# An antibody Fv against a Bacillus family 2 glycosyl transferase

The target was a family 2 glycosyl transferase from Bacillus, and the sequence used may represent just one of its domains.

Target sequence: MDIKKTITSLENLSQESLAFGEKFILIVEHKQINFEFFLNLKSTSDALLVLGSGAIDPKKHSLPVFHRHSWADEIACSSIFYNDPTLYLGNINIGWGQGDEEHFYLETISNIVIKIADILKIKPEKTTFYGSSAGGYTSLFLSGLFKGSTALVNNPQTIVYNYYQSHVLKMFEVSYKKKGLEDFPQHLRYRMNIPELYKKINYIPNIIYYQI

Starting antibody variable domains, heavy chain (HC) and light chain (LC): VH: DVQLQESGPSLVKPSQTLSLTCSVTGDSVTSGFWSWIRKFPGNRLEYMGYVTGGGIIVYNPSLKSRISITRDTSKNQYYLDLNSVTTEDTATYYCANLKKAYWGQGTLVTVSA VL: DIVLTQSPATLSVTPGNSVSLSCRASQSVGNNLHWYQQKSHESPRLLIKAASTLMSGIPSRFSGSGSGTDFTLSINSVETEDFGMYFCQQHNFPRITFGGGTKLEIK

Predicted complex (target, then binder):
Amino acid sequence: MDIKKTITSLENLSQESLAFGEKFILIVEHKQINFEFFLNLKSTSDALLVLGSGAIDPKKHSLPVFHRHSWADEIACSSIFYNDPTLYLGNINIGWGQGDEEHFYLETISNIVIKIADILKIKPEKTTFYGSSAGGYTSLFLSGLFKGSTALVNNPQTIVYNYYQSHVLKMFEVSYKKKGLEDFPQHLRYRMNIPELYKKINYIPNIIYYQI
Amino acid sequence: DVQLQESGPSLVKPSQTLSLTCSVTGDSVTSGFWSWIRKFPGNRLEYMGYVTGGGIIVYNPSLKSRISITRDTSKNQYYLDLNSVTTEDTATYYCANLKKAYWGQGTLVTVSA
Amino acid sequence: DIVLTQSPATLSVTPGNSVSLSCRASQSVGNNLHWYQQKSHESPRLLIKAASTLMSGIPSRFSGSGSGTDFTLSINSVETEDFGMYFCQQHNFPRITFGGGTKLEIK
């Protein structure tokens, strides 16, 4: 309620868009889509933690959702929590950052995070993407795109279309207007398949599992 | 096999900084996560903080004004600094990898004038 | 903040009898609750991971149960080597929390 919001576009995102020492929401517009972030930035840190969310519970959460943002003060470095704008496209609880066929939201989230890290002068080797379940999937994806970074994950999905089919089929309908994998273009399957992404980019990030 | 060994002074004066080193063999500090934990007289355990393999540091909020955890990946070591100690900081200090359930032997640090 | 409350603080038992130790979490931790034993002059030893999974090398008289907020460590037919401290520990990012401990001592 009392949290500051800063609104910009991907093109206009700059140092003036960022604040230190206070928690705030950053909204970055790109292709008429709002990408929402909860930021807790620390000027004295050279490390960055980027956190994704798992499935939402519509009884407990309204969008945007930033799982674990209440624990931001326990993290010694700057932290960025991202919402999945795919969740606005329809009645789904898990979006895996898919967006739609013409606009892959996870790629835009990657571009925004990389730009923020550059503004903060934080190297990829000091950047970690954290998440559980669907947030684990998106963390594995984003760490692949930010070469040198680390994924820290709890029980991540790695192949979206192997998850519970009721969720998978609903995502295909909402994001792609497709019935499922069988009518989905082969060249876009990397969007849902971490092994295929890593083959495509010929790179595997440092991956750390948080659980025992 | 993985071994963790604490080293540092066994006696520290009040108001000084307690500094400890954990030397790790058989695994890399760039994988998993690496913790400091202490046991007080009276057998209470307290998690103090950890560093992840990717370099993310998390502190117990009760200590955040006084604690610093760092690492040196080239030496395969990680470190604890606890500032402004008092006699209440007297404890056995452990380094640990909780994911693999490996603990150092512990080192008793006494804070006394 | 996740607080782990162990009860009783001290449990006196005659060897051969069975006991149960309680750990209660202030909010759900799913099955991410772990049990440690610490004997005098030793480092903690993981007994049970993920509420109920017995670690390799731990005697079968130890067992764990529970989920969510309510967890129990059971020891059937306590042996003299079982006396010492027992801790529960939760492991949810970003924080690690230990319970206050239960001292198991000879009656």

The site combined a largely hydrophobic group of strand residues (Leu49, Thr128, Tyr130, Thr150, Leu152, Ile208), the helical Glu74 with nearby loop residues Arg68, Trp71 and Ala76, and the end of the chain from Tyr210 to Ile212.

All structures and binding effects described here came from computation, and none from measurement. Antibody residues are marked HC or LC and numbered sequentially along each chain; unmarked residues belong to the target. Each mutant was built from the best design so far, the incumbent, and compared with it.

## The CDR3 loops

The first swap was LC His91→Gln, in CDR-L3, where the histidine lay against Tyr210. Predicted binding was essentially unchanged, and the starting design remained the incumbent. Glutamine kept the Tyr210 contact, while small gains and losses appeared elsewhere. The position apparently accepted either polar side chain of about this size.

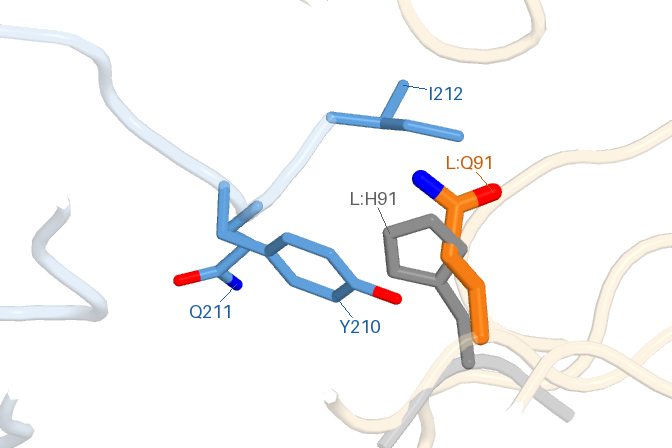
LC His91→Gln beside Tyr210, Gln211 and Ile212, with the old side chain in gray, the new one in orange and target residues in blue. The close-ups each come from a single predicted structure, whose polar contacts are dashed; the text goes by what most predictions agree on, which may be fewer bonds.

HC Leu98→Phe altered a CDR-H3 residue that only grazed Ile212. This mutant was predicted to bind better and became the incumbent. The phenylalanine also did little more than brush Ile212, and HC Lys99 lost its hydrogen bond to the Tyr209 backbone, so these contacts did not explain the gain. Later models did place the ring against Tyr210 or Ile212, suggesting that extra hydrophobic bulk suited the spot.

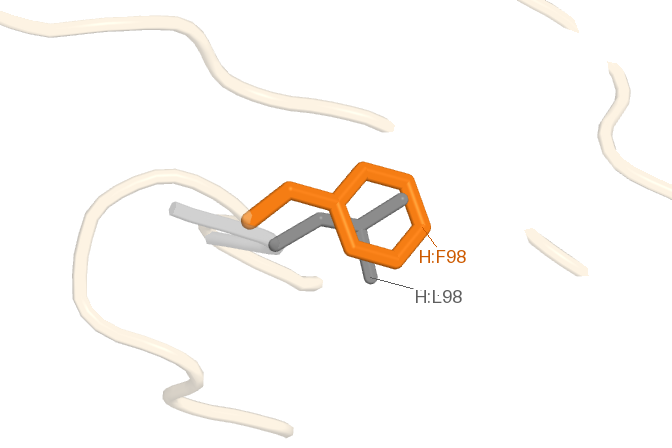
HC Leu98→Phe, with no target residue near enough to be drawn.

LC Phe93→Asp replaced a CDR-L3 ring nestled among Leu49, Tyr130, Leu152 and Tyr210, at a position whose backbone hydrogen-bonded to Arg68. The result was a large predicted loss. The antibody could no longer be placed reliably on the target, so there were no new contacts to inspect. A short, charged side chain probably left this hydrophobic pocket unfilled and would have been costly to strip of water.

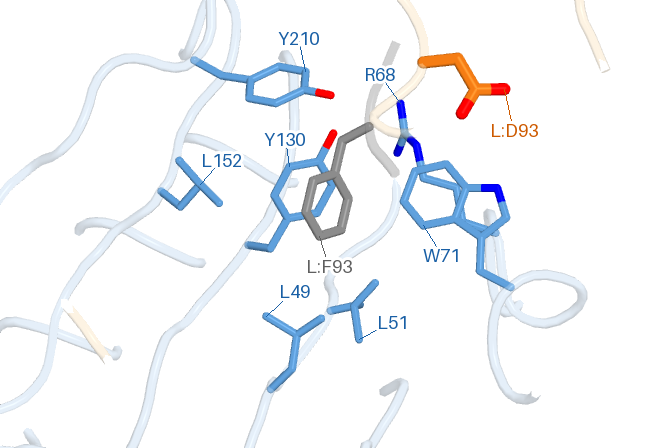
LC Phe93→Asp among Leu49, Leu51, Arg68, Trp71, Tyr130, Leu152 and Tyr210.

Further along that loop came LC Pro94→Ala + LC Arg95→Ile. The proline rested against Trp71, and the arginine formed a salt bridge with Glu74. The pair was expected to make a much weaker binder, and it yielded no trustworthy complex. Isoleucine could not pair with the carboxylate, and alanine may have loosened a loop that proline had stiffened. Either or both could have been responsible.

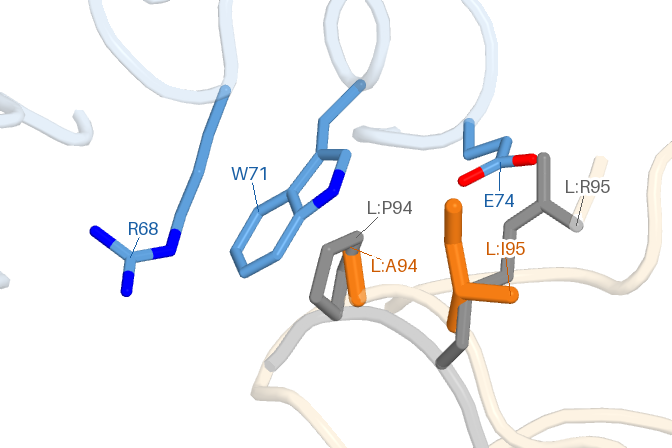
LC Pro94→Ala + LC Arg95→Ile near Arg68, Trp71 and Glu74.

## CDR-H2 and CDR-L3

HC Gly54→Phe + LC Asn92→Tyr introduced aromatic rings at two lightly engaged positions. The CDR-H2 glycine skimmed Glu125, Thr128, Thr150 and Ile208, and the CDR-L3 asparagine just reached Tyr210. The predicted effect was positive, and both swaps were carried forward.

HC Phe54 now lay against Thr128, Thr150 and Ile208. LC Tyr92 met Arg68 and Trp71 and hydrogen-bonded to the arginine. Both rings plausibly covered surface that the smaller residues had left open, although their contributions could not be separated. The gain came despite HC Arg71 now sitting near the similarly charged Lys126.

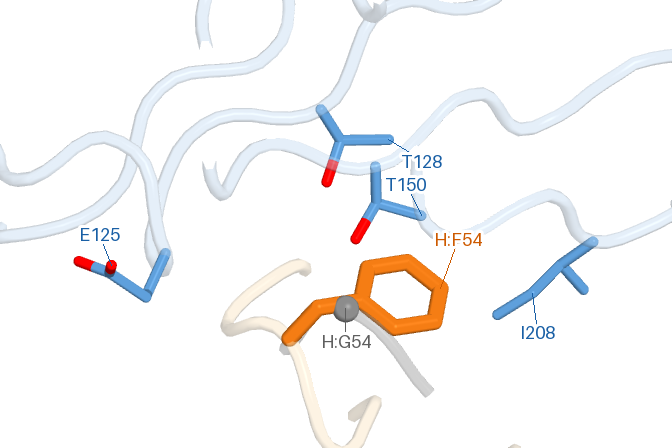
HC Gly54→Phe with Glu125, Thr128, Thr150 and Ile208.

HC Val58→Ile lengthened a CDR-H2 side chain that leaned on Glu74. It was predicted to bind worse and was dropped. The isoleucine kept that contact and added Ile75, but LC Lys49 lost a hydrogen bond to the Ile212 backbone. The local contacts offered no clear cause; perhaps the extra bulk shifted how the antibody sat.

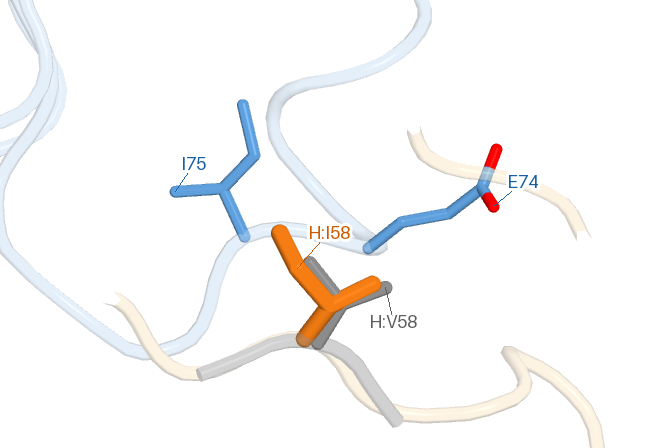
HC Val58→Ile next to Glu74 and Ile75.

HC Tyr50→Phe + HC Val58→Pro changed that same valine, along with a CDR-H2 tyrosine in marginal contact with Tyr210. A large predicted loss followed, with the binding mode left uncertain. Proline may have distorted the stretch in which HC Ile57 and HC Tyr59 made backbone hydrogen bonds to Ala76 and Glu74. Removing the tyrosine hydroxyl might also have mattered, since it was a potential hydrogen-bond partner for Tyr210.

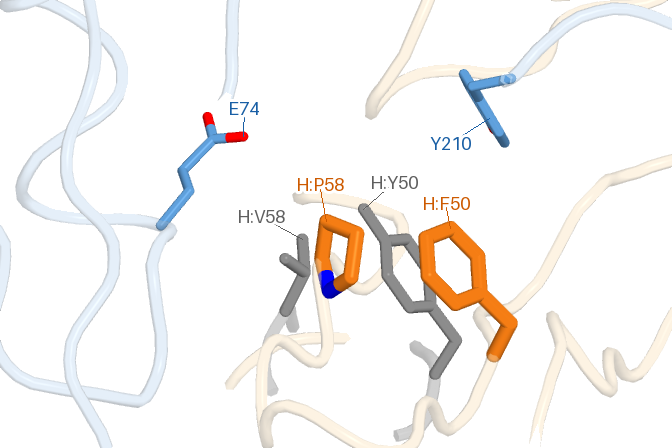
HC Tyr50→Phe + HC Val58→Pro with Glu74 and Tyr210.

In HC Tyr59→Ser + LC Phe93→Leu, two aromatic residues gave way to smaller ones. The tyrosine covered Ala76 and was linked backbone to backbone with Glu74, while the phenylalanine occupied the pocket formed by Leu49, Tyr130, Leu152 and Tyr210. This mutant was predicted to bind far worse, and its placement was unreliable. Serine could in principle keep the backbone bond but would offer Ala76 little cover. Leucine, though hydrophobic, may have filled the pocket less well than a flat ring. Neither swap was tested alone.

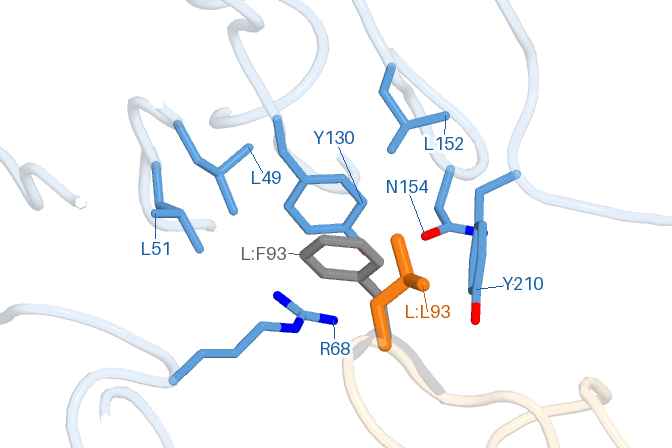
LC Phe93→Leu laid onto the earlier design's pose, among Leu49, Leu51, Arg68, Tyr130, Leu152, Asn154 and Tyr210.

HC Ile56→Ser + LC Ile96→Met replaced a CDR-H2 isoleucine seated against Leu49 and Thr128 and a CDR-L3 isoleucine at the fringe of Tyr210. The predicted effect was strongly negative, and no dependable model of the complex emerged. Putting a small polar residue against the hydrophobic strand surface seemed the likelier cause, though the methionine could not be ruled out.

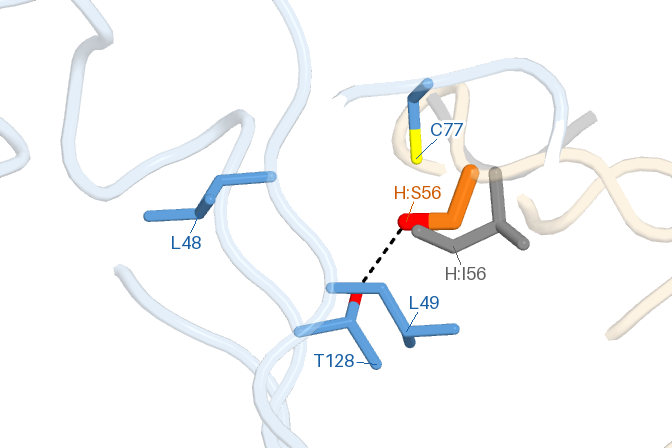
HC Ile56→Ser facing Leu48, Leu49, Cys77 and Thr128.

## Around Trp71 and the target's C-terminus

LC Lys49→Arg + LC Tyr92→Thr touched both regions. The framework lysine lay along Ile212 and hydrogen-bonded to its backbone, and the tyrosine engaged Arg68 and Trp71. The mutant was expected to be a weaker binder, so the incumbent stood.

Arginine kept only a faint contact with Ile212, and threonine merely grazed Tyr210. The backbone hydrogen bond from LC Phe93 to Arg68 also disappeared. The loss fitted the idea that LC position 92 needed a large side chain to reach Arg68 and Trp71, but both swaps gave up contacts and either may have contributed.

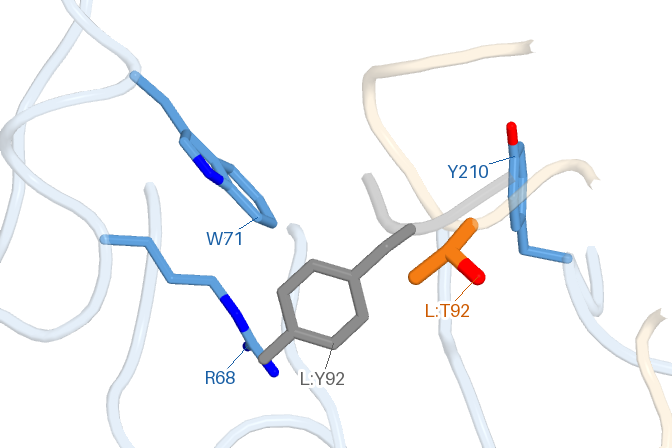
LC Tyr92→Thr with Arg68, Trp71 and Tyr210.

Next was HC Phe98→Gln + LC Arg95→His. In the incumbent, the phenylalanine met Tyr210, and the arginine lay against Trp71 while forming its salt bridge with Glu74. This was a large predicted loss that left the docking in doubt. Histidine, shorter and mostly neutral, was probably a poor partner for Glu74, and glutamine offered less hydrophobic surface than the ring. Both mutants lacking LC Arg95 fared very badly, although each carried a second swap.

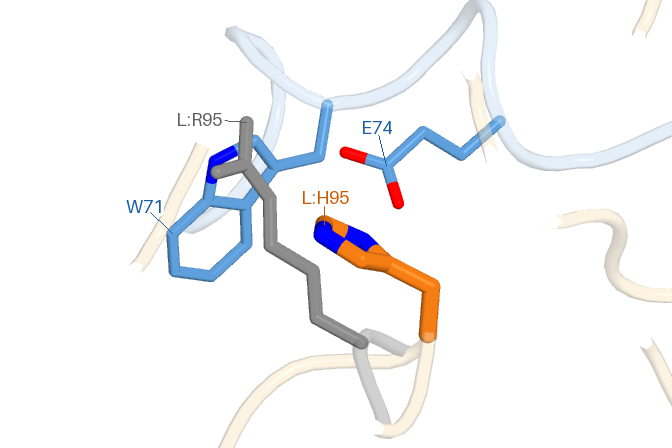
LC Arg95→His laid onto the earlier design's pose, beside Trp71 and Glu74.

LC Asn32→Gln extended a CDR-L1 residue that had no consistent contact with the target. The predicted effect was neutral, and the swap was not adopted at this point. Glutamine reached Gln211, and HC Phe54 picked up Leu152, but a polar contact at the rim presumably offered little over contact with water.

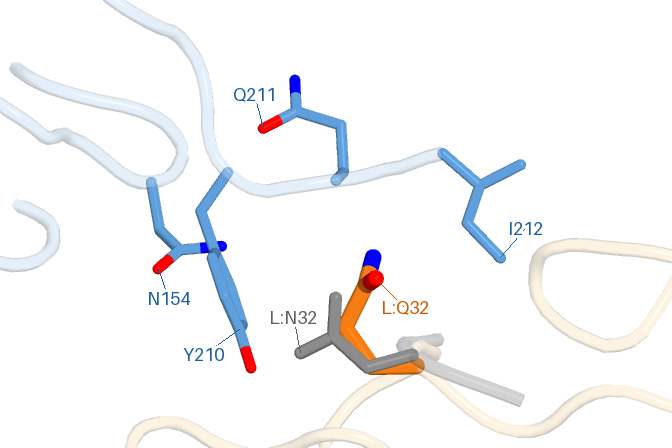
LC Asn32→Gln near Asn154, Tyr210, Gln211 and Ile212.

## The pocket around Leu152 and Tyr210

HC Thr52→Ile + LC Asn32→Gln combined the same CDR-L1 swap with one in CDR-H2. Neither original residue touched the target consistently. The combination gave a predicted gain and became the incumbent.

HC Ile52 settled against Leu152 and Tyr210, whereas LC Gln32 made no lasting contact. Since the glutamine alone had been neutral, the isoleucine probably supplied the gain by adding nonpolar surface beside the pocket. Its neighbors adjusted: HC Phe33 gave up Leu152, and HC Phe54 traded its contacts with Thr128 and Ile208 for a backbone hydrogen bond to Lys126.

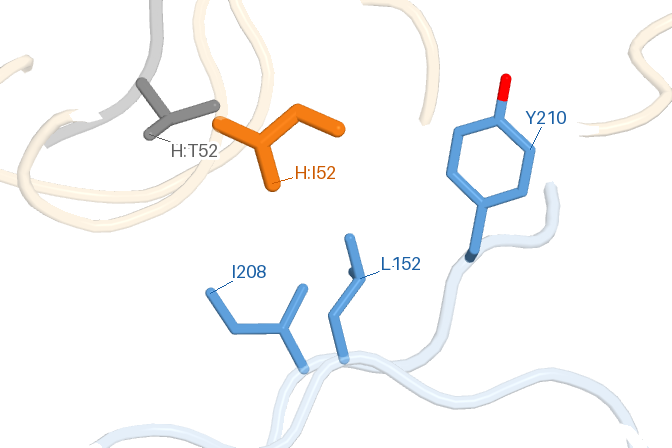
HC Thr52→Ile with Leu152, Ile208 and Tyr210.

LC Phe93→Tyr added a hydroxyl to the ring enclosed by Leu49, Tyr130, Leu152 and Tyr210. The mutant was expected to be a far weaker binder and could not be positioned with confidence. The pocket probably had neither room nor a hydrogen-bond partner for the added group. Together with the aspartate and leucine mutants, this suggested a requirement for both nonpolar character and a close fit.

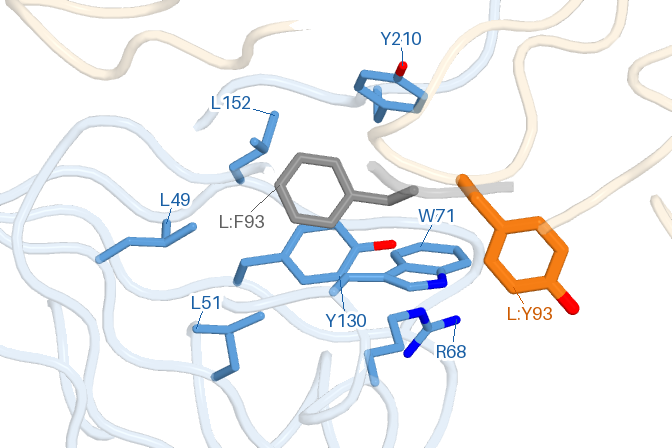
LC Phe93→Tyr among Leu49, Leu51, Arg68, Trp71, Tyr130, Leu152 and Tyr210.

## What the target asked of a binder

The best design overall carried HC Thr52→Ile + HC Gly54→Phe + HC Leu98→Phe + LC Asn32→Gln + LC Asn92→Tyr. It was predicted to bind far better than the start, with a confidently modelled interface.

Final sequences: VH: DVQLQESGPSLVKPSQTLSLTCSVTGDSVTSGFWSWIRKFPGNRLEYMGYVIGFGIIVYNPSLKSRISITRDTSKNQYYLDLNSVTTEDTATYYCANFKKAYWGQGTLVTVSA VL: DIVLTQSPATLSVTPGNSVSLSCRASQSVGNQLHWYQQKSHESPRLLIKAASTLMSGIPSRFSGSGSGTDFTLSINSVETEDFGMYFCQQHYFPRITFGGGTKLEIK

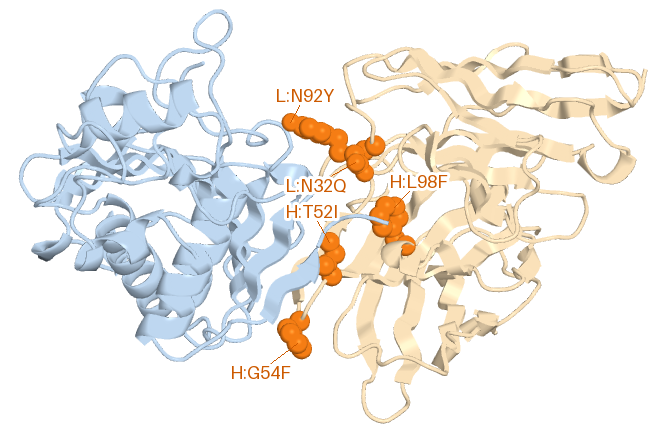
The final complex, with the target in pale blue, the antibody in pale orange and side chains that differ from the start as orange spheres.

Above all, the predictions favored phenylalanine at LC 93, filling the pocket of Leu49, Tyr130, Leu152 and Tyr210. They also favored hydrophobic side chains around it: isoleucine at HC 52 and HC 56, and phenylalanine at HC 98, near the target's C-terminus. On evidence from paired swaps, they preferred aromatic rings at HC 54 and LC 92, with LC Pro94 against Trp71 and LC Arg95 paired with Glu74. The stretch from HC Ile57 to HC Tyr59 was best left intact, with its backbone bonds to Ala76 and Glu74. LC 32 and LC 91 tolerated glutamine without a predicted benefit.

The changes to avoid, by these predictions, were a charge or hydroxyl in the LC 93 pocket, isoleucine at HC 58 and probably proline there too. Mutants that removed the Glu74 salt bridge or put small polar residues in place of contacting hydrophobic ones also fared poorly. Predicted gains came instead from adding nonpolar or aromatic bulk where the antibody had been making little or no contact.